The nanobody covered a mixed surface of its target, a trafficking protein particle complex subunit, made up of helices, an adjoining stretch of β-sheet and nearby loops. Both charged and aromatic side chains lined this site. All structures and binding outcomes described here came from computational prediction, and none was measured in an experiment.

Target sequence: MEKINAELFTLTYGSTVRQLLIDNEENVDAVNVQLDKMGYNIGIRLVDEFLAKSSGARCRDFKEAAEMIAKHGLKMFLGVTASVSNWNADNTECSLIMDDNPMVDFVELPEQYSNLSYCNMLCGVFRGALEMVNMRVECWYVRDLLRGDDVFEMRLKLLEVTAESYNDED

Starting nanobody sequence: EVQLVESGGGLVQAGGSLRLSCAASGSDIIAFYKRWYRQAPGKQRELVASILDDGNARYVDSVKGRFTISRDNAENTLYLQMNSLKPEDTAVYYCWDYIPGRRPREYWGQGTQVTVSS

Here is the predicted structure of the unmutated complex.
């Protein structure tokens, strides 16, 4: 079941990237932005499910949130887990590292798309979800198997812990 | 390189109104979302409101019903209409752009002072 869901997501995602390239006249930078935007809109909904499930308890710090993403968030989307490493000195920046990413199993990018962050939607998902627990982050890939690196490395950087939560007025 | 310039700050009496503007230049890509932050003396910078490129807006509780965020994508300009101002709204107000992509970047304006006298 979990592997079948990941394979369906992977195939659907590839079609989405292809359509975005067409719609944006192969402007890779615009596609990267659109992928993050789609992910953000998904991610804010995931926190609403977690809030109802976890009796309203919020993640109290960034380290806890990063571990939840590595163990549970990536498993939900990809069926794999990541290791959390490469913490900076004040624990505001870390890496999620995956040796395997089913999302790209059937993907080979022509050189003209070398600046495409193919998996950028996942960065958006985690950015949106973290924002709903009062953590504003940047999220991006620093290593990417599609660019010839030996792993996928997603970097999370905590920019701010907000003092007041959003409330959705509508 | 994105540059953000705020304007519209000033001194106003409690109960009054101000309209802040933030003009963005230096990028062909319209930021996915824009925000207003504020920083009162001796306090940490705090979120005030955010708005997506489609106009969907969100506010912190302390400003709901009094402040309205808006944006003009054709002019790449962000606005904050502040009504029913209170002395606790006194702060430097900053606009903020987030441009996601292969290497995301956040951009901050210089800030504009808002002072609300009692």
């Amino acid at each position: 079941m979990e592997k079948i869901n990941a394979e369906l997501f992977t195939l659907t995602y590839g079609s989405t990237v292809r359509q975005l390239l067409i719609d944006n006249e192969e402007n890779v930078d615009a596609v990267n932005v659109q992928l993050d935007k789609m992910g953000y809109n998904i991610g804010i909904r995931l926190v609403d499910e977690f809030l109802a499930k976890s009796s309203g308890a919020r993640c109290r710090d960034f380290k806890e949130a990063a571990e939840m993403i590595a163990k549970h968030g990536l498993k939900m989307f990809l069926g794999v887990t990541a290791s959390v490493s490469n913490w900076n000195a004040d624990n505001t920046e870390c890496s999620l590292i995956m040796d395997d990413n089913p999302m790209v199993d059937f993907v080979e990018l022509p050189e003209q798309y070398s600046n495409l962050s193919y998996c950028n939607m996942l960065c958006g998902v985690f950015r949106g979800a973290l924002e709903m627990v009062n953590m504003r982050v940047e999220c991006w890939y620093v290593r990417d198997l599609l660019r010839g690196d030996d792993v996928f490395e997603m970097r999370l950087k905590l920019l701010e812990v907000t003092a007041e939560s959003y409330n959705d007025e509508d | 390189e994105v540059q953000l310039v705020e304007s519209g700050g000033g001194l106003v009496q409690a109960g009054g109104s101000l309209r802040l503007s933030c003009a963005a230049s230096g990028s062909d890509i319209i930021a996915f979302y824009k925000r207003w932050y504020r920083q009162a003396p001796g306090k940490q910078r705090e979120l005030v409101a955010s708005i997506l490129d489609d106009g969907n807006a969100r506010y912190v509780d302390s400003v709901k019903g009094r402040f309205t965020i808006s944006r003009d994508n054709a002019e790449n300009t962000l606005y904050l209409q502040m009504n029913s101002l209170k002395p606790e709204d006194t702060a430097v107000y900053y606009c903020w752009d987030y441009i996601p992509g292969r290497r995301p970047r956040e951009y901050w304006g210089q800030g504009t002072q808002v002072t609300v006298s009692s």

Residues were numbered sequentially along each chain, without an antibody numbering scheme. At each step a script mutated the parent sequence, meaning the best design so far, and the variant was compared with that parent.

## Step 1: Tyr59Val and Arg102Met

The binder's Tyr59, in CDR2, only grazed target residues Ser165 to Asn167. Its Arg102, in CDR3, hydrogen-bonded to the target's Asn115 and Ser114 backbone and lay against the like-charged Arg147. Together, Tyr59Val and Arg102Met were predicted to leave binding essentially unchanged, and the parent sequence was kept. Met102 still packed against Asn115 and Arg147, while Val59 formed a backbone hydrogen bond with Asn167. The hydrogen bonds lost at position 102 may have been offset by reduced repulsion and new contacts elsewhere.

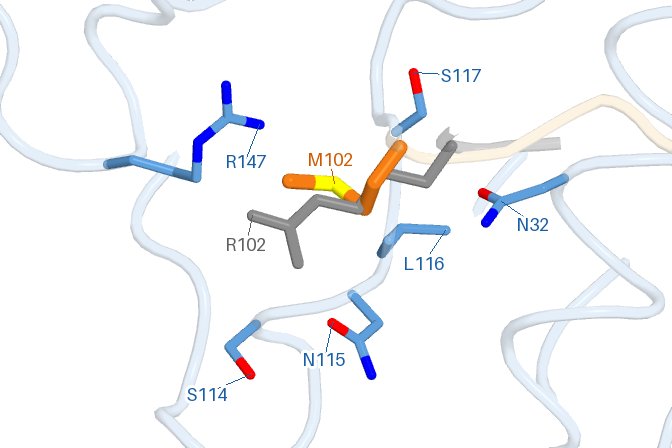
Arg102Met near Ser114, Asn115 and Arg147, with the old side chain in gray, the new one in orange and target residues in blue. In every panel, a dashed line is a polar contact in that particular model; a bond that most other predictions lack is treated as absent in the text.

## Step 2: Phe32Val and Tyr98Phe

Phe32Val shortened a CDR1 side chain resting on the target's Lys37 and Tyr40, and Tyr98Phe took the hydroxyl from a CDR3 ring lying against the target's Arg127 and Glu138. The variant was expected to be a weaker binder and was dropped. It could not be placed reliably on the target, and either mutation might have been responsible.

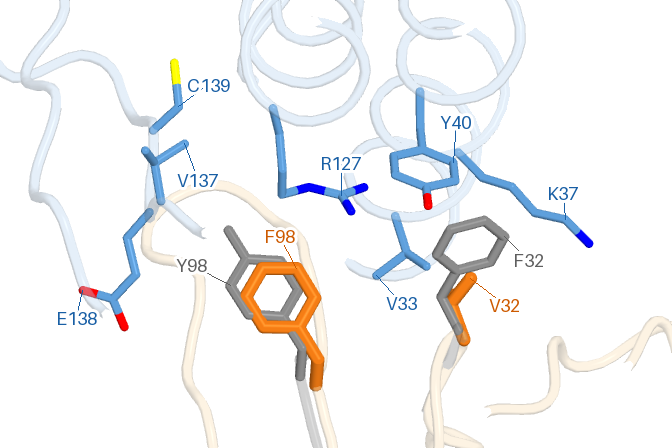
Phe32Val and Tyr98Phe among target residues Lys37, Tyr40, Arg127 and Glu138.

## Step 3: Phe32Val and Arg58Ile

Phe32Val was next paired with Arg58Ile, which replaced a CDR2 residue packed against the target's Tyr166. This pair was predicted to weaken binding and was not retained. The binding geometry was again uncertain. That both weaker variants shared Val32 suggested, without proving, that valine was too small to span Lys37 and Tyr40.

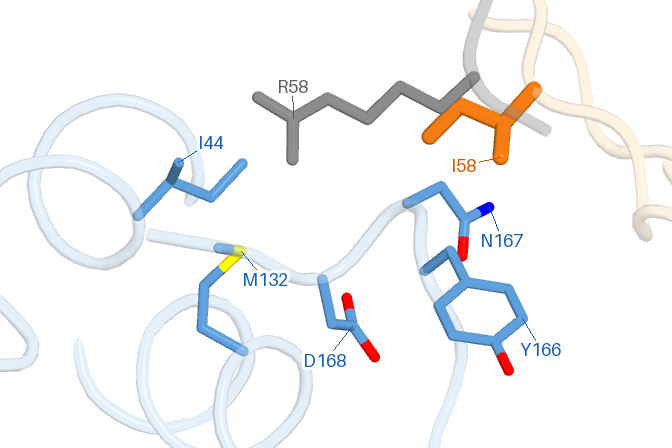
Arg58Ile beside target residues Tyr166, Asn167 and Asp168.

## Step 4: Phe32Tyr and Asn56Ile

Phe32Tyr added a hydroxyl to the ring on the target's Lys37 and Tyr40, while Asn56Ile altered a CDR2 residue with no persistent target contact. The combination was predicted to strengthen binding greatly and became the parent sequence. Tyr32 kept the packing and added hydrogen bonds to the target's Asp36 and Arg127, whereas Ile56 made no lasting contact. A hydroxyl able to both donate and accept hydrogen bonds suited this charged pair, making Tyr32 the likelier contributor, although the mutations were never separated.

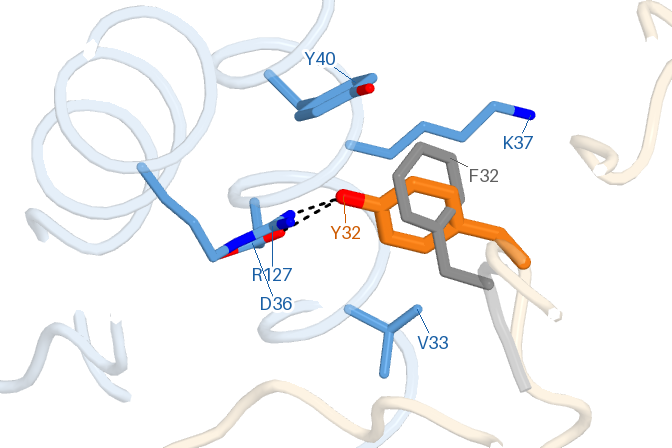
Phe32Tyr with target residues Asp36, Lys37, Tyr40 and Arg127.

## Step 5: Trp96Asn

Trp96, at the base of CDR3, made only glancing contact with the target's Arg136. With Trp96Asn, the nanobody was expected to be a much weaker binder, and the mutation was rejected. No dependable complex emerged. So slight a contact did not explain the loss, though the large ring may have supported neighbouring binder residues.

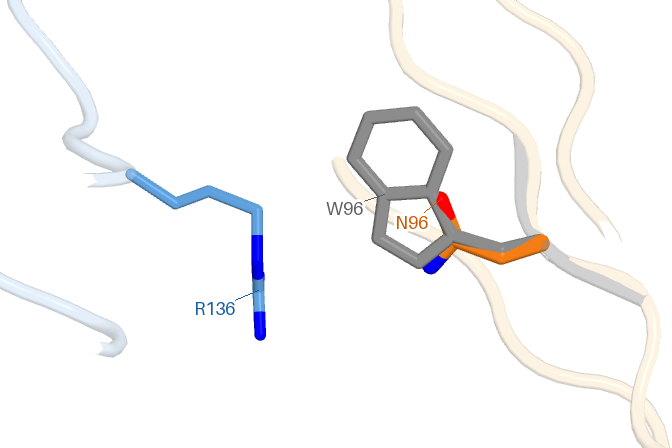
Trp96Asn near the target's Arg136, with the variant laid onto the parent's pose.

## Step 6: Tyr98Met

Tyr98Met put a flexible chain in place of the ring that packed against the target's Arg127. Binding was predicted to weaken sharply, so Tyr98 stayed. The variant had no well-defined position on the target, perhaps because methionine lacked a flat aromatic face for the arginine to lie against.

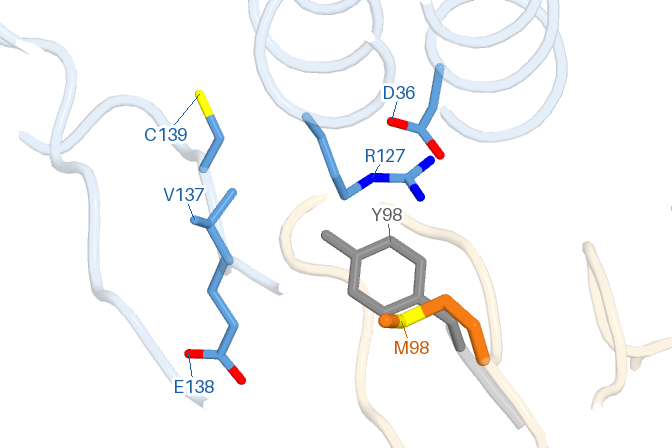
Tyr98Met beside target residues Asp36, Arg127 and Glu138.

## Step 7: Trp96Phe and Pro100Thr

Trp96Phe shrank the ring at the edge of the target's Arg136, and Pro100Thr replaced a CDR3 proline seated on the target's Val33 and Asp36. A far weaker binder was expected, and neither mutation was kept. The complex was too uncertain to interpret. Losing proline might have loosened the loop, but its effect could not be separated from that of Phe96.

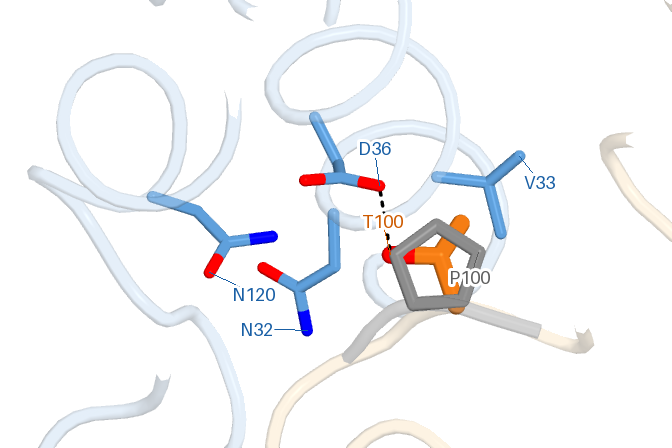
Pro100Thr near target residues Asn32, Val33 and Asp36.

## Step 8: Tyr98Pro and Arg102Tyr

Tyr98Pro removed the ring on the target's Arg127, while Arg102Tyr replaced the side chain that reached its Ser114, Asn115 and Arg147. These mutations were predicted to weaken binding severely and were discarded. No credible binding mode was found. Given step 6, losing Tyr98 could have sufficed, and proline may also have distorted CDR3.

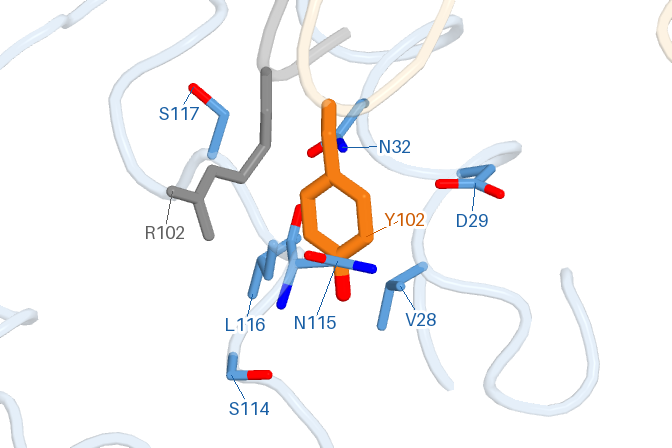
Arg102Tyr near target residues Ser114, Asn115 and Ser117, with the variant laid onto the parent's pose.

## Step 9: Tyr33Phe and Arg58Gly

In CDR1, Tyr33 packed against the target's Tyr40 and Glu131 and hydrogen-bonded to the latter, while the binder's Arg58 lay on Tyr166. The variant carrying Tyr33Phe and Arg58Gly was expected to be a much weaker binder and was set aside. Phe33 retained only the Tyr40 contact, Gly58 lost hold of Tyr166, and the binder's Tyr32 slipped off Tyr40. The missing polar group, the missing arginine packing, or both could have accounted for the decline.

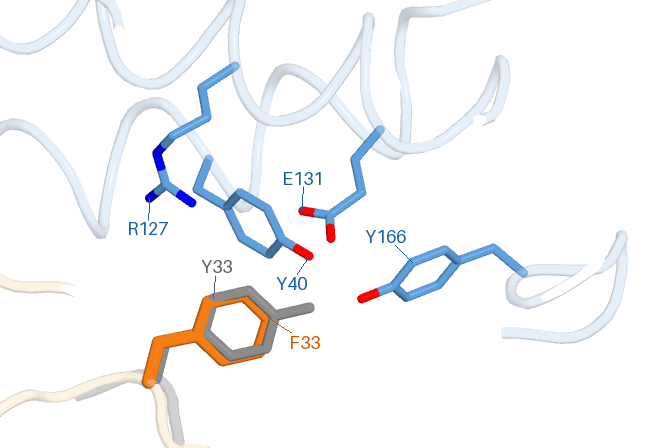
Tyr33Phe with target residues Tyr40, Arg127, Glu131 and Tyr166.

## Step 10: Tyr98Ser

Tyr98Ser left a small hydroxyl-bearing side chain where the ring had met the target's Arg127. It was predicted to weaken binding substantially and was not adopted. The model could not settle on a complex, suggesting that a hydroxyl without the ring's reach and surface was insufficient.

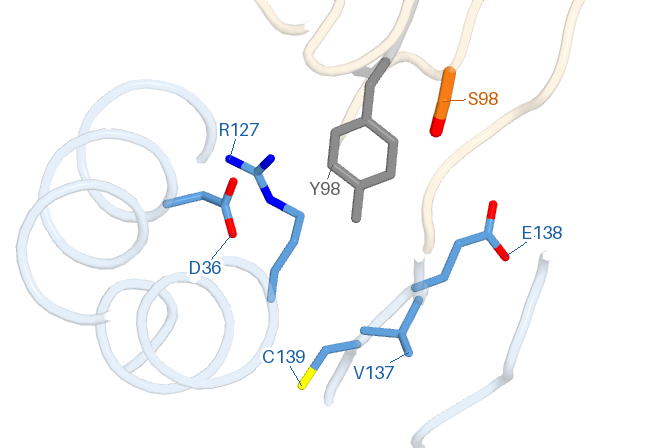
Tyr98Ser near target residues Asp36, Arg127 and Glu138.

## Step 11: Tyr32Lys and Arg58Asn

Tyr32Lys replaced the residue that bonded to the target's Asp36 and Arg127 and packed on Lys37 and Tyr40; Arg58Asn shortened the one on Tyr166. The result was expected to be a far weaker binder, leaving the parent sequence in place. Its placement was unreliable. Lysine would have brought positive charge close to Lys37 and Arg127, although Asn58 may also have contributed.

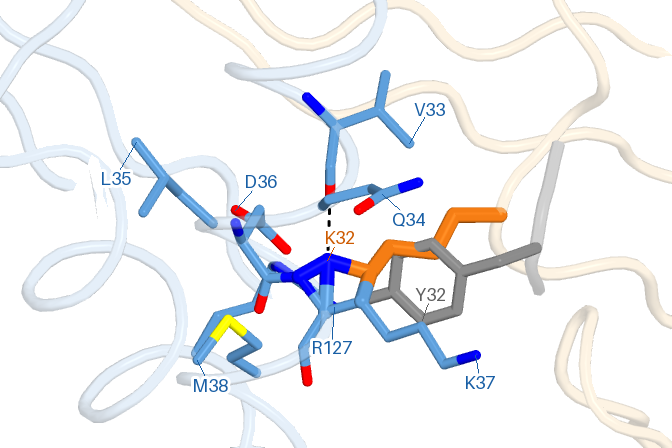
Tyr32Lys among target residues Asp36, Lys37 and Arg127.

## Step 12: Tyr59Phe and Arg105Trp

Tyr59Phe and Arg105Trp changed peripheral residues of CDR2 and CDR3 that merely brushed the target's Tyr166 and Glu138, respectively. Binding was predicted to weaken markedly, and the pair was abandoned. No trustworthy structure resulted, and the original light contacts offered no clear explanation.

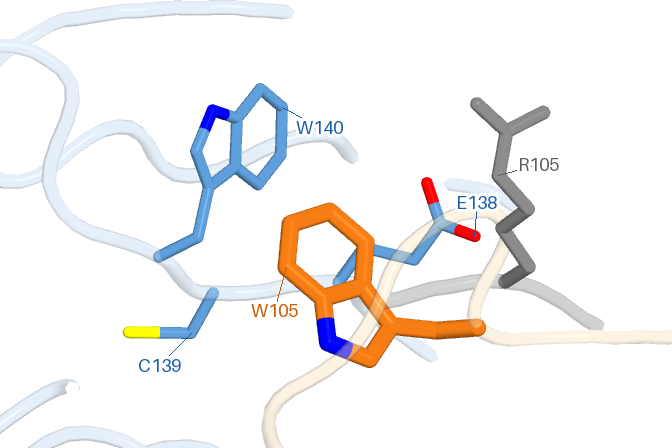
Arg105Trp near target residues Glu138, Cys139 and Trp140, with the variant laid onto the parent's pose.

## Step 13: Tyr98Leu

Tyr98Leu substituted a branched aliphatic side chain for the ring against the target's Arg127. This variant was expected to be a much weaker binder and was rejected. Like the methionine and serine variants, it lacked a convincing bound position, which implied that hydrophobic bulk could not stand in for tyrosine.

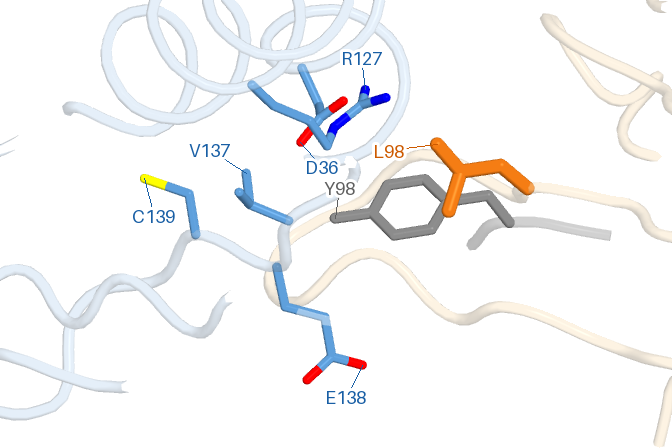
Tyr98Leu beside target residues Asp36, Arg127 and Glu138.

## Step 14: Tyr33Gln

Tyr33Gln placed an amide where the ring had contacted the target's Tyr40 and Glu131. The mutation was predicted to strengthen binding and entered the parent sequence. Gln33 gave up the Glu131 bond but hydrogen-bonded to Tyr40 and Arg127, still packing against Tyr40. The binder's Glu106 also gained a backbone hydrogen bond with the target's Glu138. A flexible donor and acceptor probably suited this polar patch better than a rigid ring.

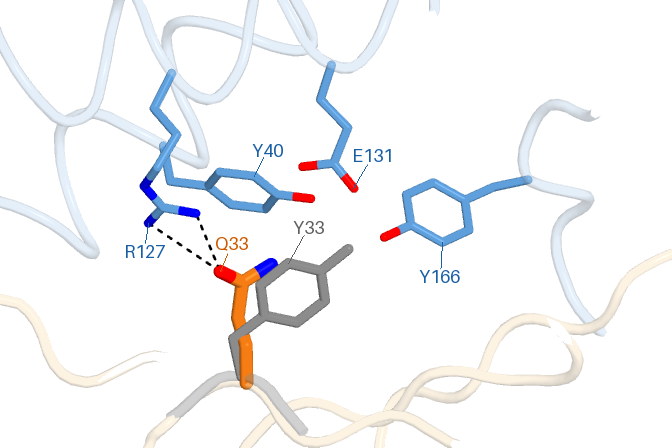
Tyr33Gln with target residues Tyr40, Arg127 and Glu131.

## Step 15: Trp96Asn

Trp96Asn was now made in the Gln33 parent, where Trp96 packed against the target's Arg136. This variant was expected to be a stronger binder and became the parent sequence. Asn96 scarcely reached Arg136, but the binder's Gln33 and framework Tyr37 gained hydrogen bonds to the target's Glu131 and Glu160, respectively. Some other contacts were lost, including the new Glu106 bond. Only position 33 differed from step 5, so the reversal depended on Gln33. The smaller side chain perhaps let the interface resettle in a way that Tyr33 had not allowed.

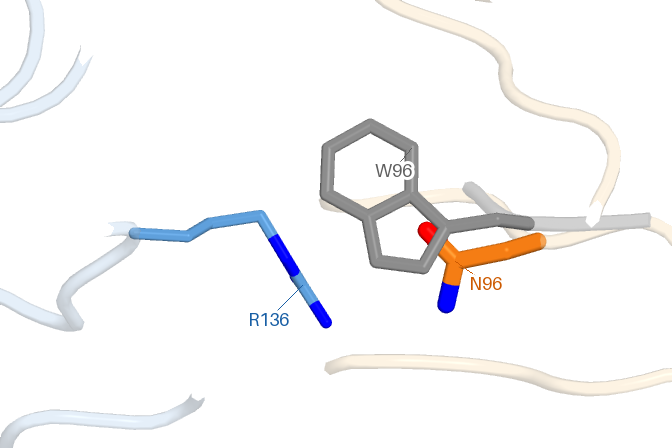
Trp96Asn beside the target's Arg136.

## Step 16: Tyr32Pro

Tyr32Pro removed the side chain that hydrogen-bonded to the target's Asp36 and Arg127 and packed on Asp36, Lys37 and Tyr40. It was predicted to weaken binding, and Tyr32 was retained. Pro32 touched Val33 and Lys37 of the target but made neither hydrogen bond and missed Tyr40, consistent with a need for a long, polar aromatic residue.

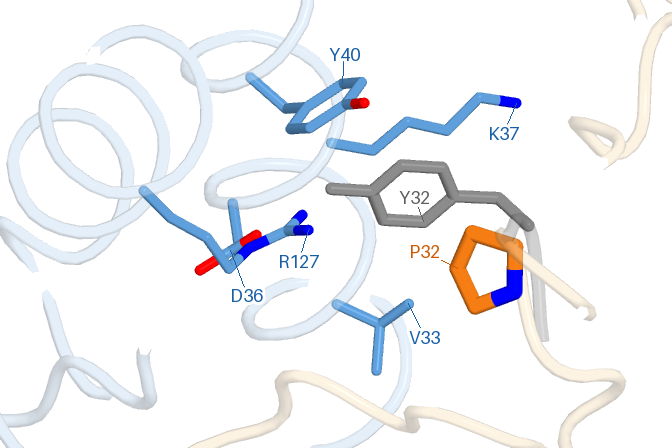
Tyr32Pro among target residues Val33, Asp36, Lys37, Tyr40 and Arg127.

## What the target favored

The best design came from step 15 and carried Phe32Tyr, Tyr33Gln, Asn56Ile and Trp96Asn. It was expected to be a far stronger binder than the starting nanobody, and its interface was modelled with confidence.

Final nanobody sequence: EVQLVESGGGLVQAGGSLRLSCAASGSDIIAYQKRWYRQAPGKQRELVASILDDGIARYVDSVKGRFTISRDNAENTLYLQMNSLKPEDTAVYYCNDYIPGRRPREYWGQGTQVTVSS

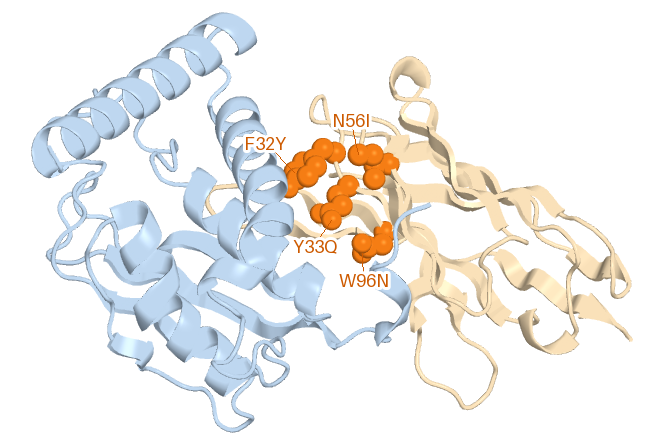
The final complex, with the target in pale blue, the binder in pale orange and side chains that differ from the start as orange spheres.

The predictions favored a binder that surrounded the target's Arg127 and engaged nearby Asp36, Tyr40 and Glu131. Binder position 32 was best served by tyrosine, which combined packing with hydrogen bonding, position 33 by a flexible polar amide, and position 98 by its original tyrosine. Asparagine was preferred at position 96 only alongside Gln33.

Around this centre, the binder's Arg35, Asp53, Arg103 and Glu106 formed salt bridges with the target's Glu131, Lys37, Glu138 and Arg136, respectively, although none was tested by mutation. Arg58 on the target's Tyr166 and Pro100 on its Val33 and Asp36 seemed worth preserving, on the evidence of paired mutations only, whereas methionine appeared tolerable at position 102. The predictions argued against non-aromatic residues at positions 32 and 98, and against assuming that a lightly contacting residue could be changed without regard to the rest of the sequence.